Engineer: The target is a DUF4145 domain-containing protein from Burkholderiales: MSAPTEKWENLLTPAVMQGKFISASLYITAYDLLKESIVGRIRSFYMVGFEENGEIVDERYEKIVASRNRSILYASLDWLRENEVIDESDCKAFERIRKTRNLMAHELLAIVTVDRESDHIARFEELFSLLKKSKSGG

The starting minibinder is: MSRPRMTPEQRERLRRQHERDERFLADALALFRALHEEGDPGSPRARRAMAELQRFQIEAERERLAAA

This is the structural model for those sequences.
């Protein structure tokens, strides 16, 4: 009687939902920082100055970096891999990180816990490690 | 073609931002672990991790405003 009902009630409690919202928000924020680190590090490498509206970037940035892919993020990852800042294992880790972020974004309010990705801590640790690599190669 | 040159001030600003991002991620991971392992954001461990994250964010914001 109480065990099945208690399990669902525990999933719906304010504390459980709050924990899930906080966790998803932390991960999504961390992912956004990773993306900005990947893209921004390379833009900074090609930066030649500032003006009122922001950074002035060397025109070679478009030809050498942005042209690698329609997505500036994947163009940046390809550049980092070619320049050996990251390796193929890191690229695979990024895809795991991205899939986990997409799952969390779609299930922020999800209470049903059919968890396709059971090792969210490992993904967060991979995210942190990758962010450090994207900065340390400079 | 050689890479563009950043000023020492621009390089220091980027270095400080990198340090803030790393500190944020370390604190965020600690809270993330606590929430997953204990399941209760009100637990003493989760509250301490949240307090550390908040304290650092407040300190980081004060530094940003002072530099402006």
């Amino acid at each position: 009687m109480s065990a099945p009902t208690e399990k669902w009630e525990n999933l719906l409690t304010p504390a459980v939902m709050q924990g899930k919202f906080i966790s998803a928000s932390l991960y999504i924020t961390a992912y956004d920082l990773l993306k900005e680190s990947i893209v921004g590090r390379i833009r900074s490498f090609y930066m030649v100055g500032f003006e009122e509206n922001g950074e002035i970037v060397d025109e070679r940035y478009e030809k050498i970096v942005a042209s690698r892919n329609r997505s500036i993020l994947y163009a940046s990852l390809d550049w980092l891999r070619e320049n050996e800042v990251i390796d193929e294992s890191d690229c695979k880790a990024f895809e795991r990180i991205r899939k986990t972020r997409n799952l969390m974004a779609h299930e922020l309010l999800a209470i049903v816990t059919v968890d396709r990705e059971s090792d969210h801590i490992a993904r967060f640790e991979e995210l942190f490690s990758l962010l450090k690599k994207s900065k340390s190669g400079g | 073609m050689s890479r563009p040159r950043m000023t020492p001030e621009q390089r220091e600003r980027l270095r400080r931002q990198h340090e803030r991002d790393e500190r944020f991620l370390a604190d965020a991971l600690a809270l993330f672990r606590a929430l997953h392992e204990e399941g209760d954001p009100g637990s003493p461990r989760a509250r301490r991790a949240m307090a550390e994250l908040q304290r650092f964010q407040i300190e980081a914001e004060r530094e940003r405003l002072a530099a402006a």

Analyst: All structures and binding outcomes here are computed predictions, not measurements.

Engineer: Is it true that His18Asp, Leu31Tyr and His36Asp, in the binder's first helix, would leave binding unaffected?

Analyst: No, predicted binding drops, and the starting design remains the parent. Before, His18 lies against target Lys135, Leu31 meets target Leu26, and His36 grazes target Ser23, His120 and Ile121. The variant has no reliable pose, so the cause is unclear.

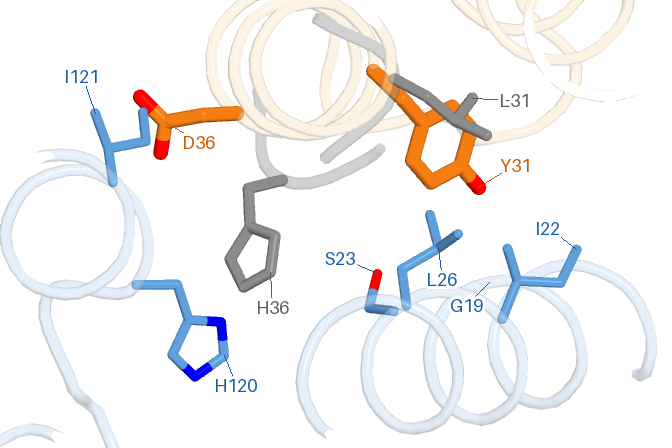
Binder Leu31Tyr and His36Asp near target Leu26, His120 and Ile121, with old side chains gray, new ones orange and target residues blue. Each close-up shows one of several predicted models, with close polar atoms joined by dashes; the text goes by what most predictions agree on, which may be fewer bonds.

Engineer: Could His18Asp with Phe32Leu, in the same helix, weaken the interaction?

Analyst: Unlikely; it should strengthen it, and this becomes the parent. Asp18 forms salt bridges with target Arg41 and Lys135, and binder Asp21 also pairs with Lys135. Leu32 gives up target Tyr27 and Met104 but keeps Ser23, Leu26, His120, Ile121 and Phe124. Charge pairing may explain the gain, though the smaller leucine could also seat better.

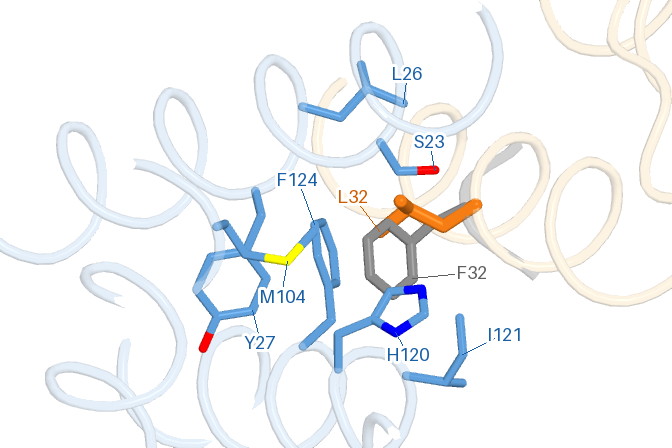
Binder Phe32Leu among target Ser23, Leu26, Tyr27, Met104 and Phe124.

Engineer: Tell me if Met1Leu, at the binder's N-terminus, and Leu25Val, in its first helix, compromise binding.

Analyst: Yes, predicted binding is badly compromised, so the parent stays. Leu25 fills a hydrophobic patch of target Ala30, Phe124, Phe128 and Leu131, and the shorter valine no longer reaches Ala30. Leu1 picks up target Phe45. Poorer filling of the patch is a plausible cause.

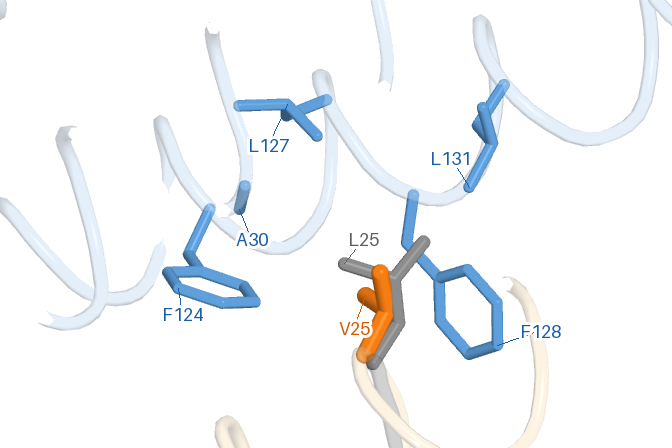
Binder Leu25Val beside target Ala30, Phe124, Phe128 and Leu131.

Engineer: I'm curious whether Met1Tyr with Leu25Ile holds the target more firmly than the parent does.

Analyst: No, far less firmly in the prediction, with no dependable pose. Met1 only brushes target Arg60 in the parent, so I suspect position 25. Isoleucine matches leucine's size but branches next to the backbone, which may suit the helix and patch less well.

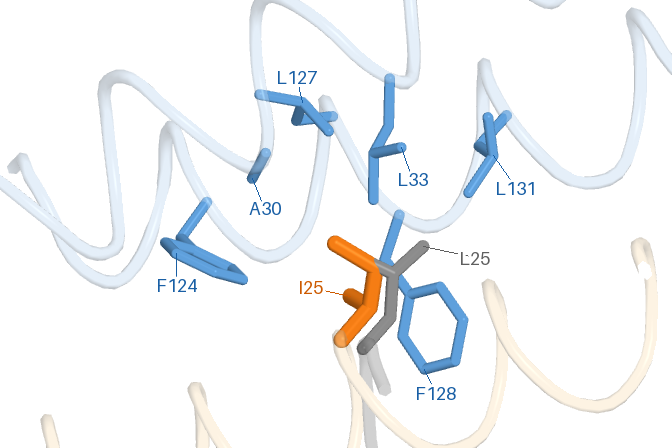
Binder Leu25Ile near target Ala30, Phe124, Phe128 and Leu131.

Engineer: Would Leu14Tyr and Phe24Pro, both in the first helix, leave binding unaffected?

Analyst: No, predicted binding falls sharply, and no convincing complex emerges. In the parent, Leu14 skims target Arg41, while Phe24 rests on target Thr29 and Leu33. Proline removes that ring and a backbone hydrogen-bond donor in mid-helix, making it the likelier culprit.

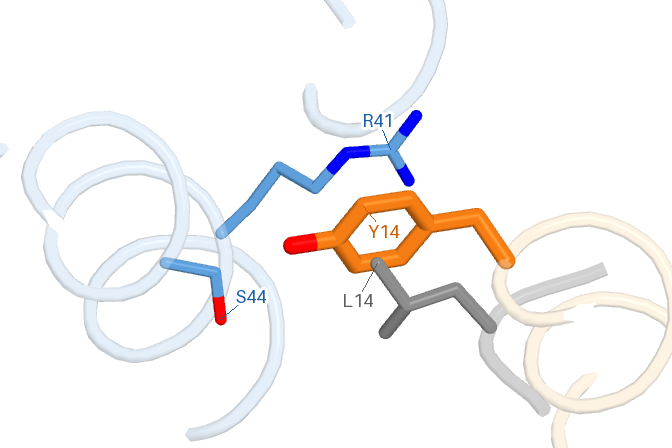
Binder Leu14Tyr near target Arg41 and Ser44.

Engineer: Could Asp21Gln in the first helix and Ala46Ser in the second weaken the interaction?

Analyst: Unlikely; it should stay similar, and the parent is kept. Gln21 replaces the salt bridge to target Lys135 with a hydrogen bond, while binder Glu22 takes up a salt bridge to that lysine, perhaps compensating. Position 46 has no lasting target contact either way.

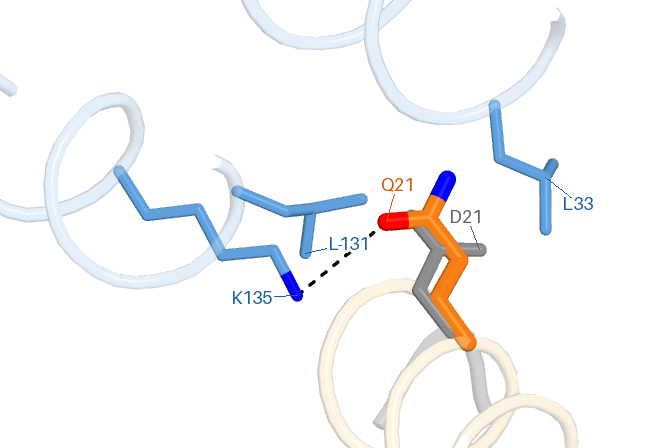
Binder Asp21Gln near target Leu33, Leu131 and Lys135.

Engineer: Tell me if Ala26Ser in the first helix and Asp40Ser in the following loop compromise binding.

Analyst: No, predicted binding is intact, and the parent is unchanged. Serine is small enough to sit against target Phe128 as alanine does, and position 40 only grazes target Ala15 with either residue.

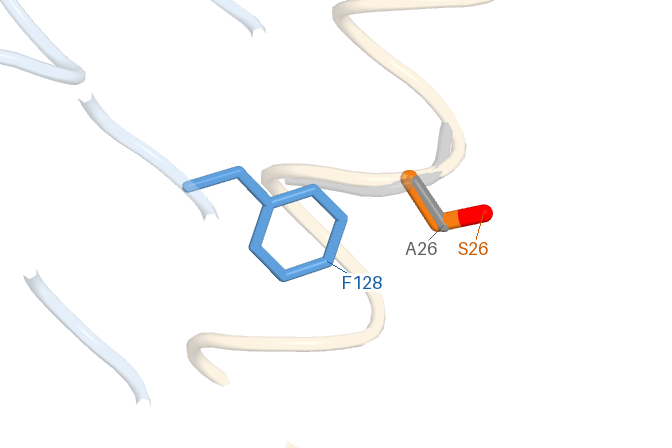
Binder Ala26Ser beside target Phe128.

Engineer: Do Glu22His, Leu25Phe and Leu32His, along the first helix, give a firmer hold than the parent?

Analyst: No, the predicted hold is much weaker. His22 keeps target Phe128 but loses Lys132. Phe25 reaches target Leu33 and Leu127 but leaves Phe124. His32 hydrogen-bonds to target His120 and the Ser23 backbone, yet loses Leu26. Those bonds may not repay placing a polar ring in a largely hydrophobic site, and Phe25 may fit poorly.

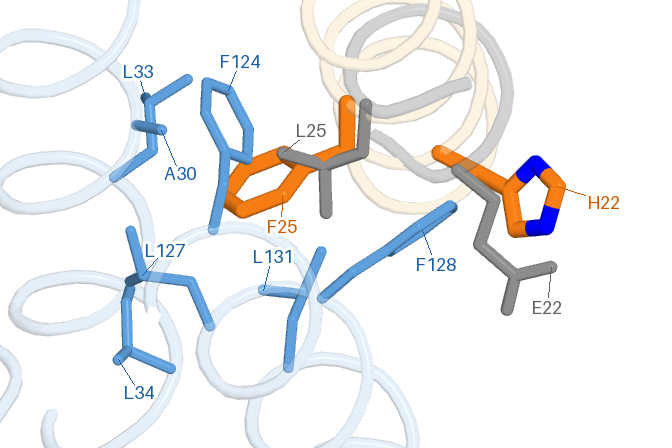
Binder Leu25Phe and Glu22His near target Leu33, Phe124, Leu127 and Phe128.

Engineer: Is binding unaffected by Asp18Glu, Leu25Ala and Arg33Val in that helix?

Analyst: No, it is predicted to drop steeply. Ala25 retains only target Phe128 from leucine's patch. Glu18 keeps the salt bridge to target Arg41 but not the one to Lys135, and Val33 still touches target Ile121 but cannot pair with Glu125. Lost packing and lost charge pairs could both contribute.

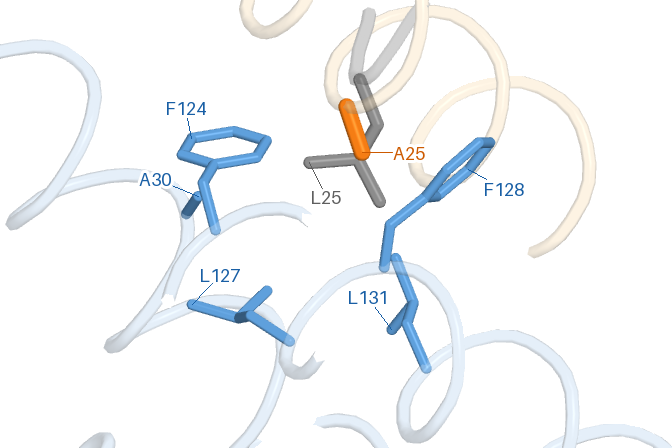
Binder Leu25Ala facing target Ala30, Phe124, Phe128 and Leu131.

Engineer: Could Arg5Asn and Met6Tyr in the N-terminal loop, with Glu22Ile in the first helix, weaken the interaction?

Analyst: Unlikely; it should strengthen it, and all three enter the parent. Tyr6 settles against target Ser44, where methionine has no stable contact. Ile22 loses target Lys132 but keeps Phe128, and a hydrocarbon plausibly suits that ring better than glutamate does. Position 5 stays free of the target. The round doesn't separate their contributions.

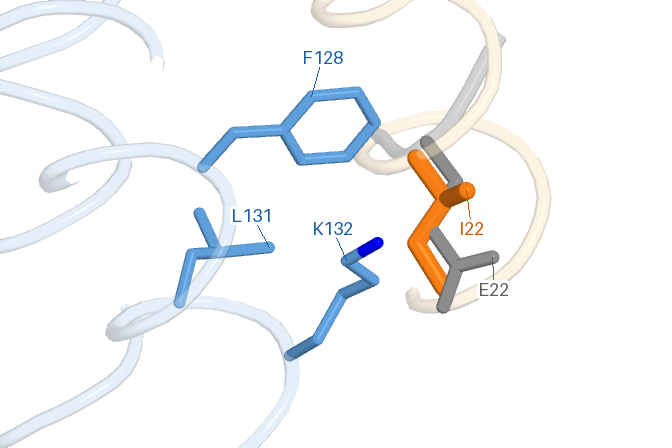
Binder Glu22Ile near target Phe128, Leu131 and Lys132.

Engineer: Tell me if Phe24Trp and Ala26Arg, in the first helix, compromise binding.

Analyst: No, predicted binding is about the same, so the parent stands. Trp24 keeps target Thr29 and Leu33 and adds Leu26 and Ala30, while Arg26 still lies against target Phe128. Binder Leu25 loses a contact it has in this parent with target Leu127. The larger residues seem tolerated without net benefit.

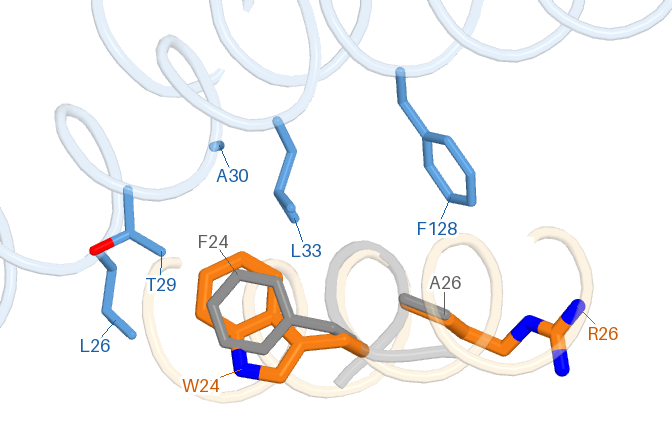
Binder Phe24Trp and Ala26Arg near target Leu26, Thr29, Leu33 and Phe128.

Engineer: I wonder whether Met1Leu and Ser2Ile, at the N-terminus, bind the target more firmly than the parent.

Analyst: No, about as firmly in the model, and neither is kept. Met1's contacts with target Trp79 and Val85 vanish, as does Ser2's light touch on target Phe45, so this tip seems to matter little. That also points toward Leu25Val as the cause of the earlier loss with Met1Leu.

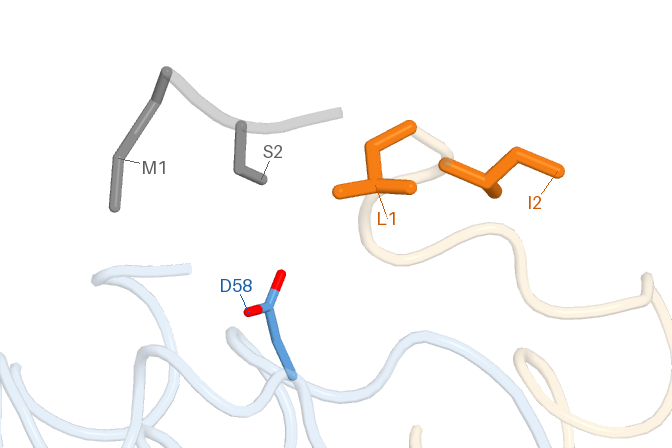
Binder Met1Leu and Ser2Ile near target Asp58, with the old binder laid onto the new pose.

Engineer: Would Arg3Ile in the N-terminal loop and Leu29Phe in the first helix leave binding unaffected?

Analyst: Yes, essentially unaffected in the prediction, and the parent stays. Position 3 goes from brushing target Phe45 to lying on Arg41 and Ser44, and binder Asn5 engages target Met47 and Val48. Phe29 adds target Ile121 to Phe124 and Glu125, but binder Arg33 loses its salt bridge with Glu125. Gains and losses may cancel.

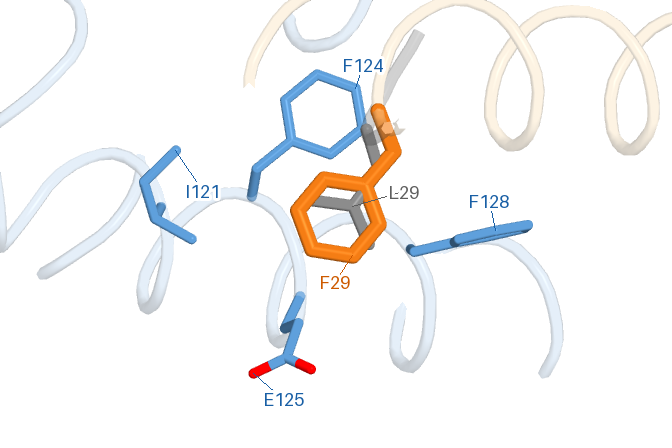
Binder Leu29Phe near target Ile121, Phe124 and Glu125.

Engineer: Could Asp21Asn and Leu31Ala, in the first helix, weaken the interaction?

Analyst: Yes, they likely weaken it greatly, leaving no trustworthy pose. Asparagine lacks the charge that pairs Asp21 with target Lys135, and alanine is probably too short to cover target Leu26 as Leu31 does. Neutral glutamine is tolerated at 21, so charge loss alone seems an incomplete explanation.

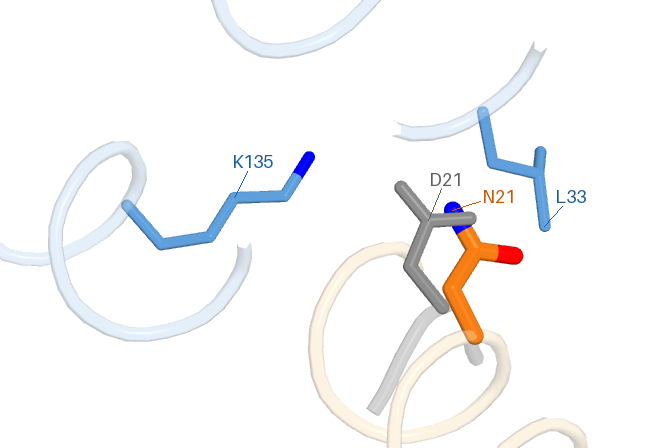
Binder Asp21Asn near target Leu33 and Lys135.

Engineer: Tell me if Asp21Ser with Ala26Asn, in the same helix, compromises binding.

Analyst: Yes, predicted binding is compromised, and both are dropped. Ser21 only grazes target Leu33 and Lys135, with no bond replacing the salt bridge. Asn26 still meets target Phe128, and binder Leu25 loses target Leu127. Since position 26 accepts serine and arginine, Ser21's short reach is the likelier problem.

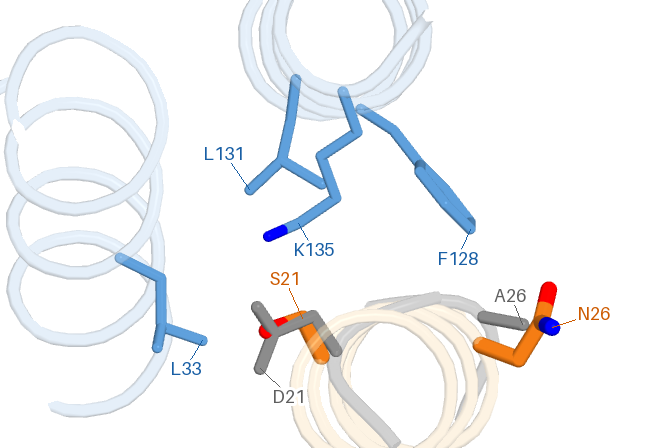
Binder Asp21Ser and Ala26Asn near target Leu33, Phe128 and Lys135.

Engineer: Do Leu14Gln and Ala28Ser in the first helix, with Arg47Gln in the second, grip more firmly than the parent?

Analyst: No, the predicted grip is similar, so none carries forward. Position 14 shifts from skimming target Ser44 to resting on Arg41. Ser28 keeps target Phe124 and adds Leu26, apparently small enough to fit, and binder position 47 has no persistent target contact.

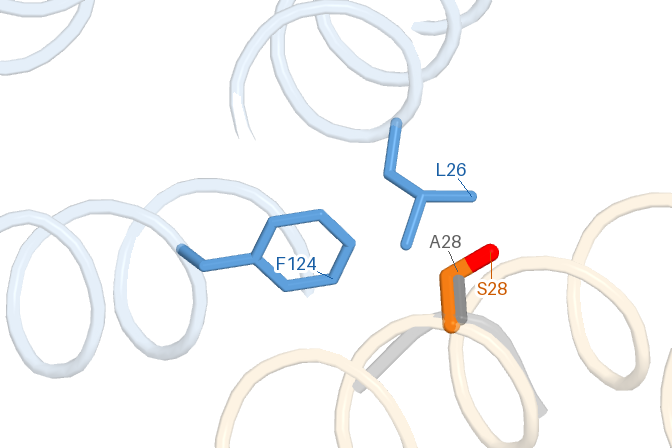
Binder Ala28Ser beside target Leu26 and Phe124.

Engineer: Is it true that Leu25Met in the first helix and Asp40Phe in the following loop leave binding unaffected?

Analyst: No, predicted binding drops, and the parent is retained. Met25 keeps all of leucine's partners and adds target Leu33, while position 40 goes from grazing target Ala15 to meeting Val16. The contacts don't explain the loss, though ordering a flexible methionine may carry a cost.

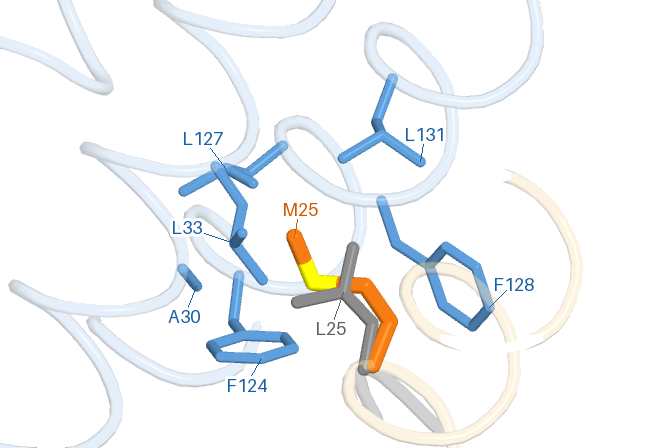
Binder Leu25Met among target Ala30, Leu33, Phe124, Phe128 and Leu131.

Engineer: Could Arg3Ile in the loop, with Phe24His and Leu29Ala in the first helix, weaken the interaction?

Analyst: Yes, probably severely, and no credible pose results. Arg3Ile is tolerated alongside Leu29Phe, so suspicion falls on the other two. Histidine is more polar than the Phe24 covering target Thr29 and Leu33, and alanine lacks Leu29's reach toward target Phe124 and Glu125.

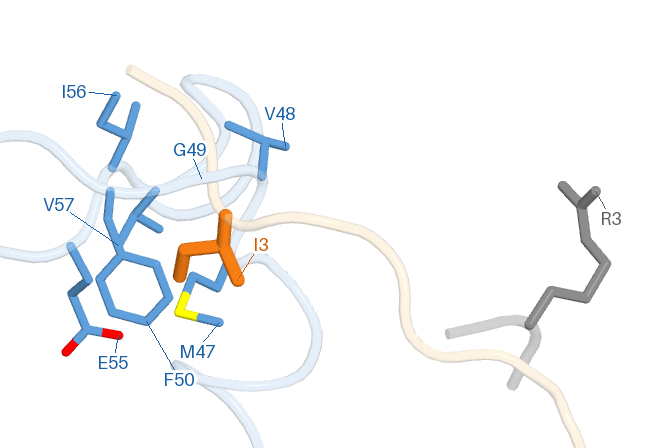
Binder Arg3Ile near target Met47, Val48, Phe50 and Glu55, with the variant laid onto the earlier design's pose.

Engineer: Tell me if Arg3Pro in the loop and Asp21Gln in the first helix compromise binding.

Analyst: They don't; predicted binding strengthens, and both are kept. Gln21 trades the salt bridge to target Lys135 for a hydrogen bond and also reaches target Leu33. Pro3 rests on target Ser44, where arginine only brushes Phe45. The loop gains hydrogen bonds from binder Met1, Asn5 and Tyr6 to target Ser136, Met47 and Ser44, respectively. Proline may steady the loop, but the earlier neutral round with Asp21Gln has a different parent, so the credit is uncertain.

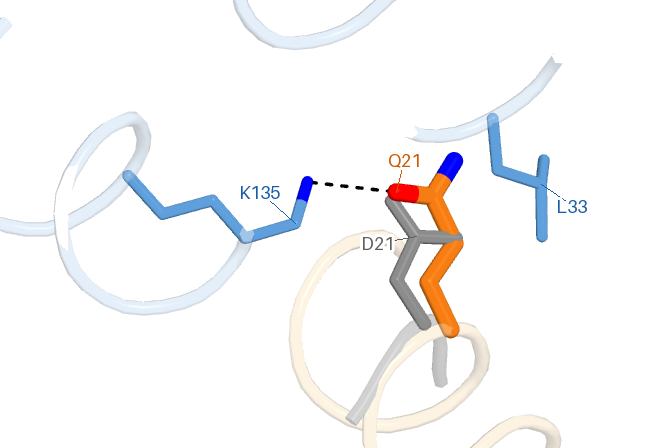
Binder Asp21Gln beside target Leu33 and Lys135.

Engineer: Which design is best overall?

Analyst: This last one, predicted to bind far better than the start, with a confidently modelled interface. It carries Arg3Pro, Arg5Asn, Met6Tyr, His18Asp, Asp21Gln, Glu22Ile and Phe32Leu: MSPPNYTPEQRERLRRQDERQIRFLADALALLRALHEEGDPGSPRARRAMAELQRFQIEAERERLAAA

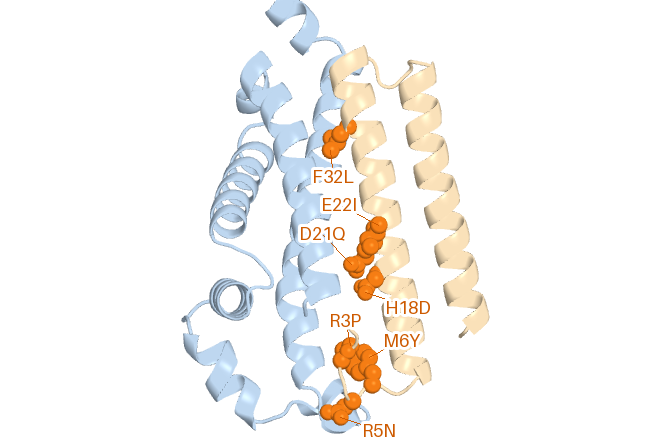
The final complex, with the target pale blue, the binder pale orange and side chains that differ from the start as orange spheres.

Engineer: What does this target want from a binder?

Analyst: The predictions favor a hydrophobic helix face over target Leu26, Leu33, Phe124, Phe128 and Leu131. On the binder, that means leucine at 25, where every replacement appears in a poorer design, leucine at 31 and 32, and isoleucine at 22. Position 24 suits phenylalanine or tryptophan, and 29 leucine or phenylalanine.

Around that face, they favor binder Asp18 between target Arg41 and Lys135, glutamine or aspartate at 21 bonding to Lys135, and Arg33 near target Glu125. Binder Pro3, Asn5 and Tyr6 suit the target stretch from Ser44 to Met47, while binder positions 1, 2, 26, 46 and 47 look permissive.

They disfavor proline in mid-helix, histidine at 24 or 32, alanine at 25, 29 or 31, and serine or asparagine at 21. Every round combines mutations, so these individual preferences remain inferences.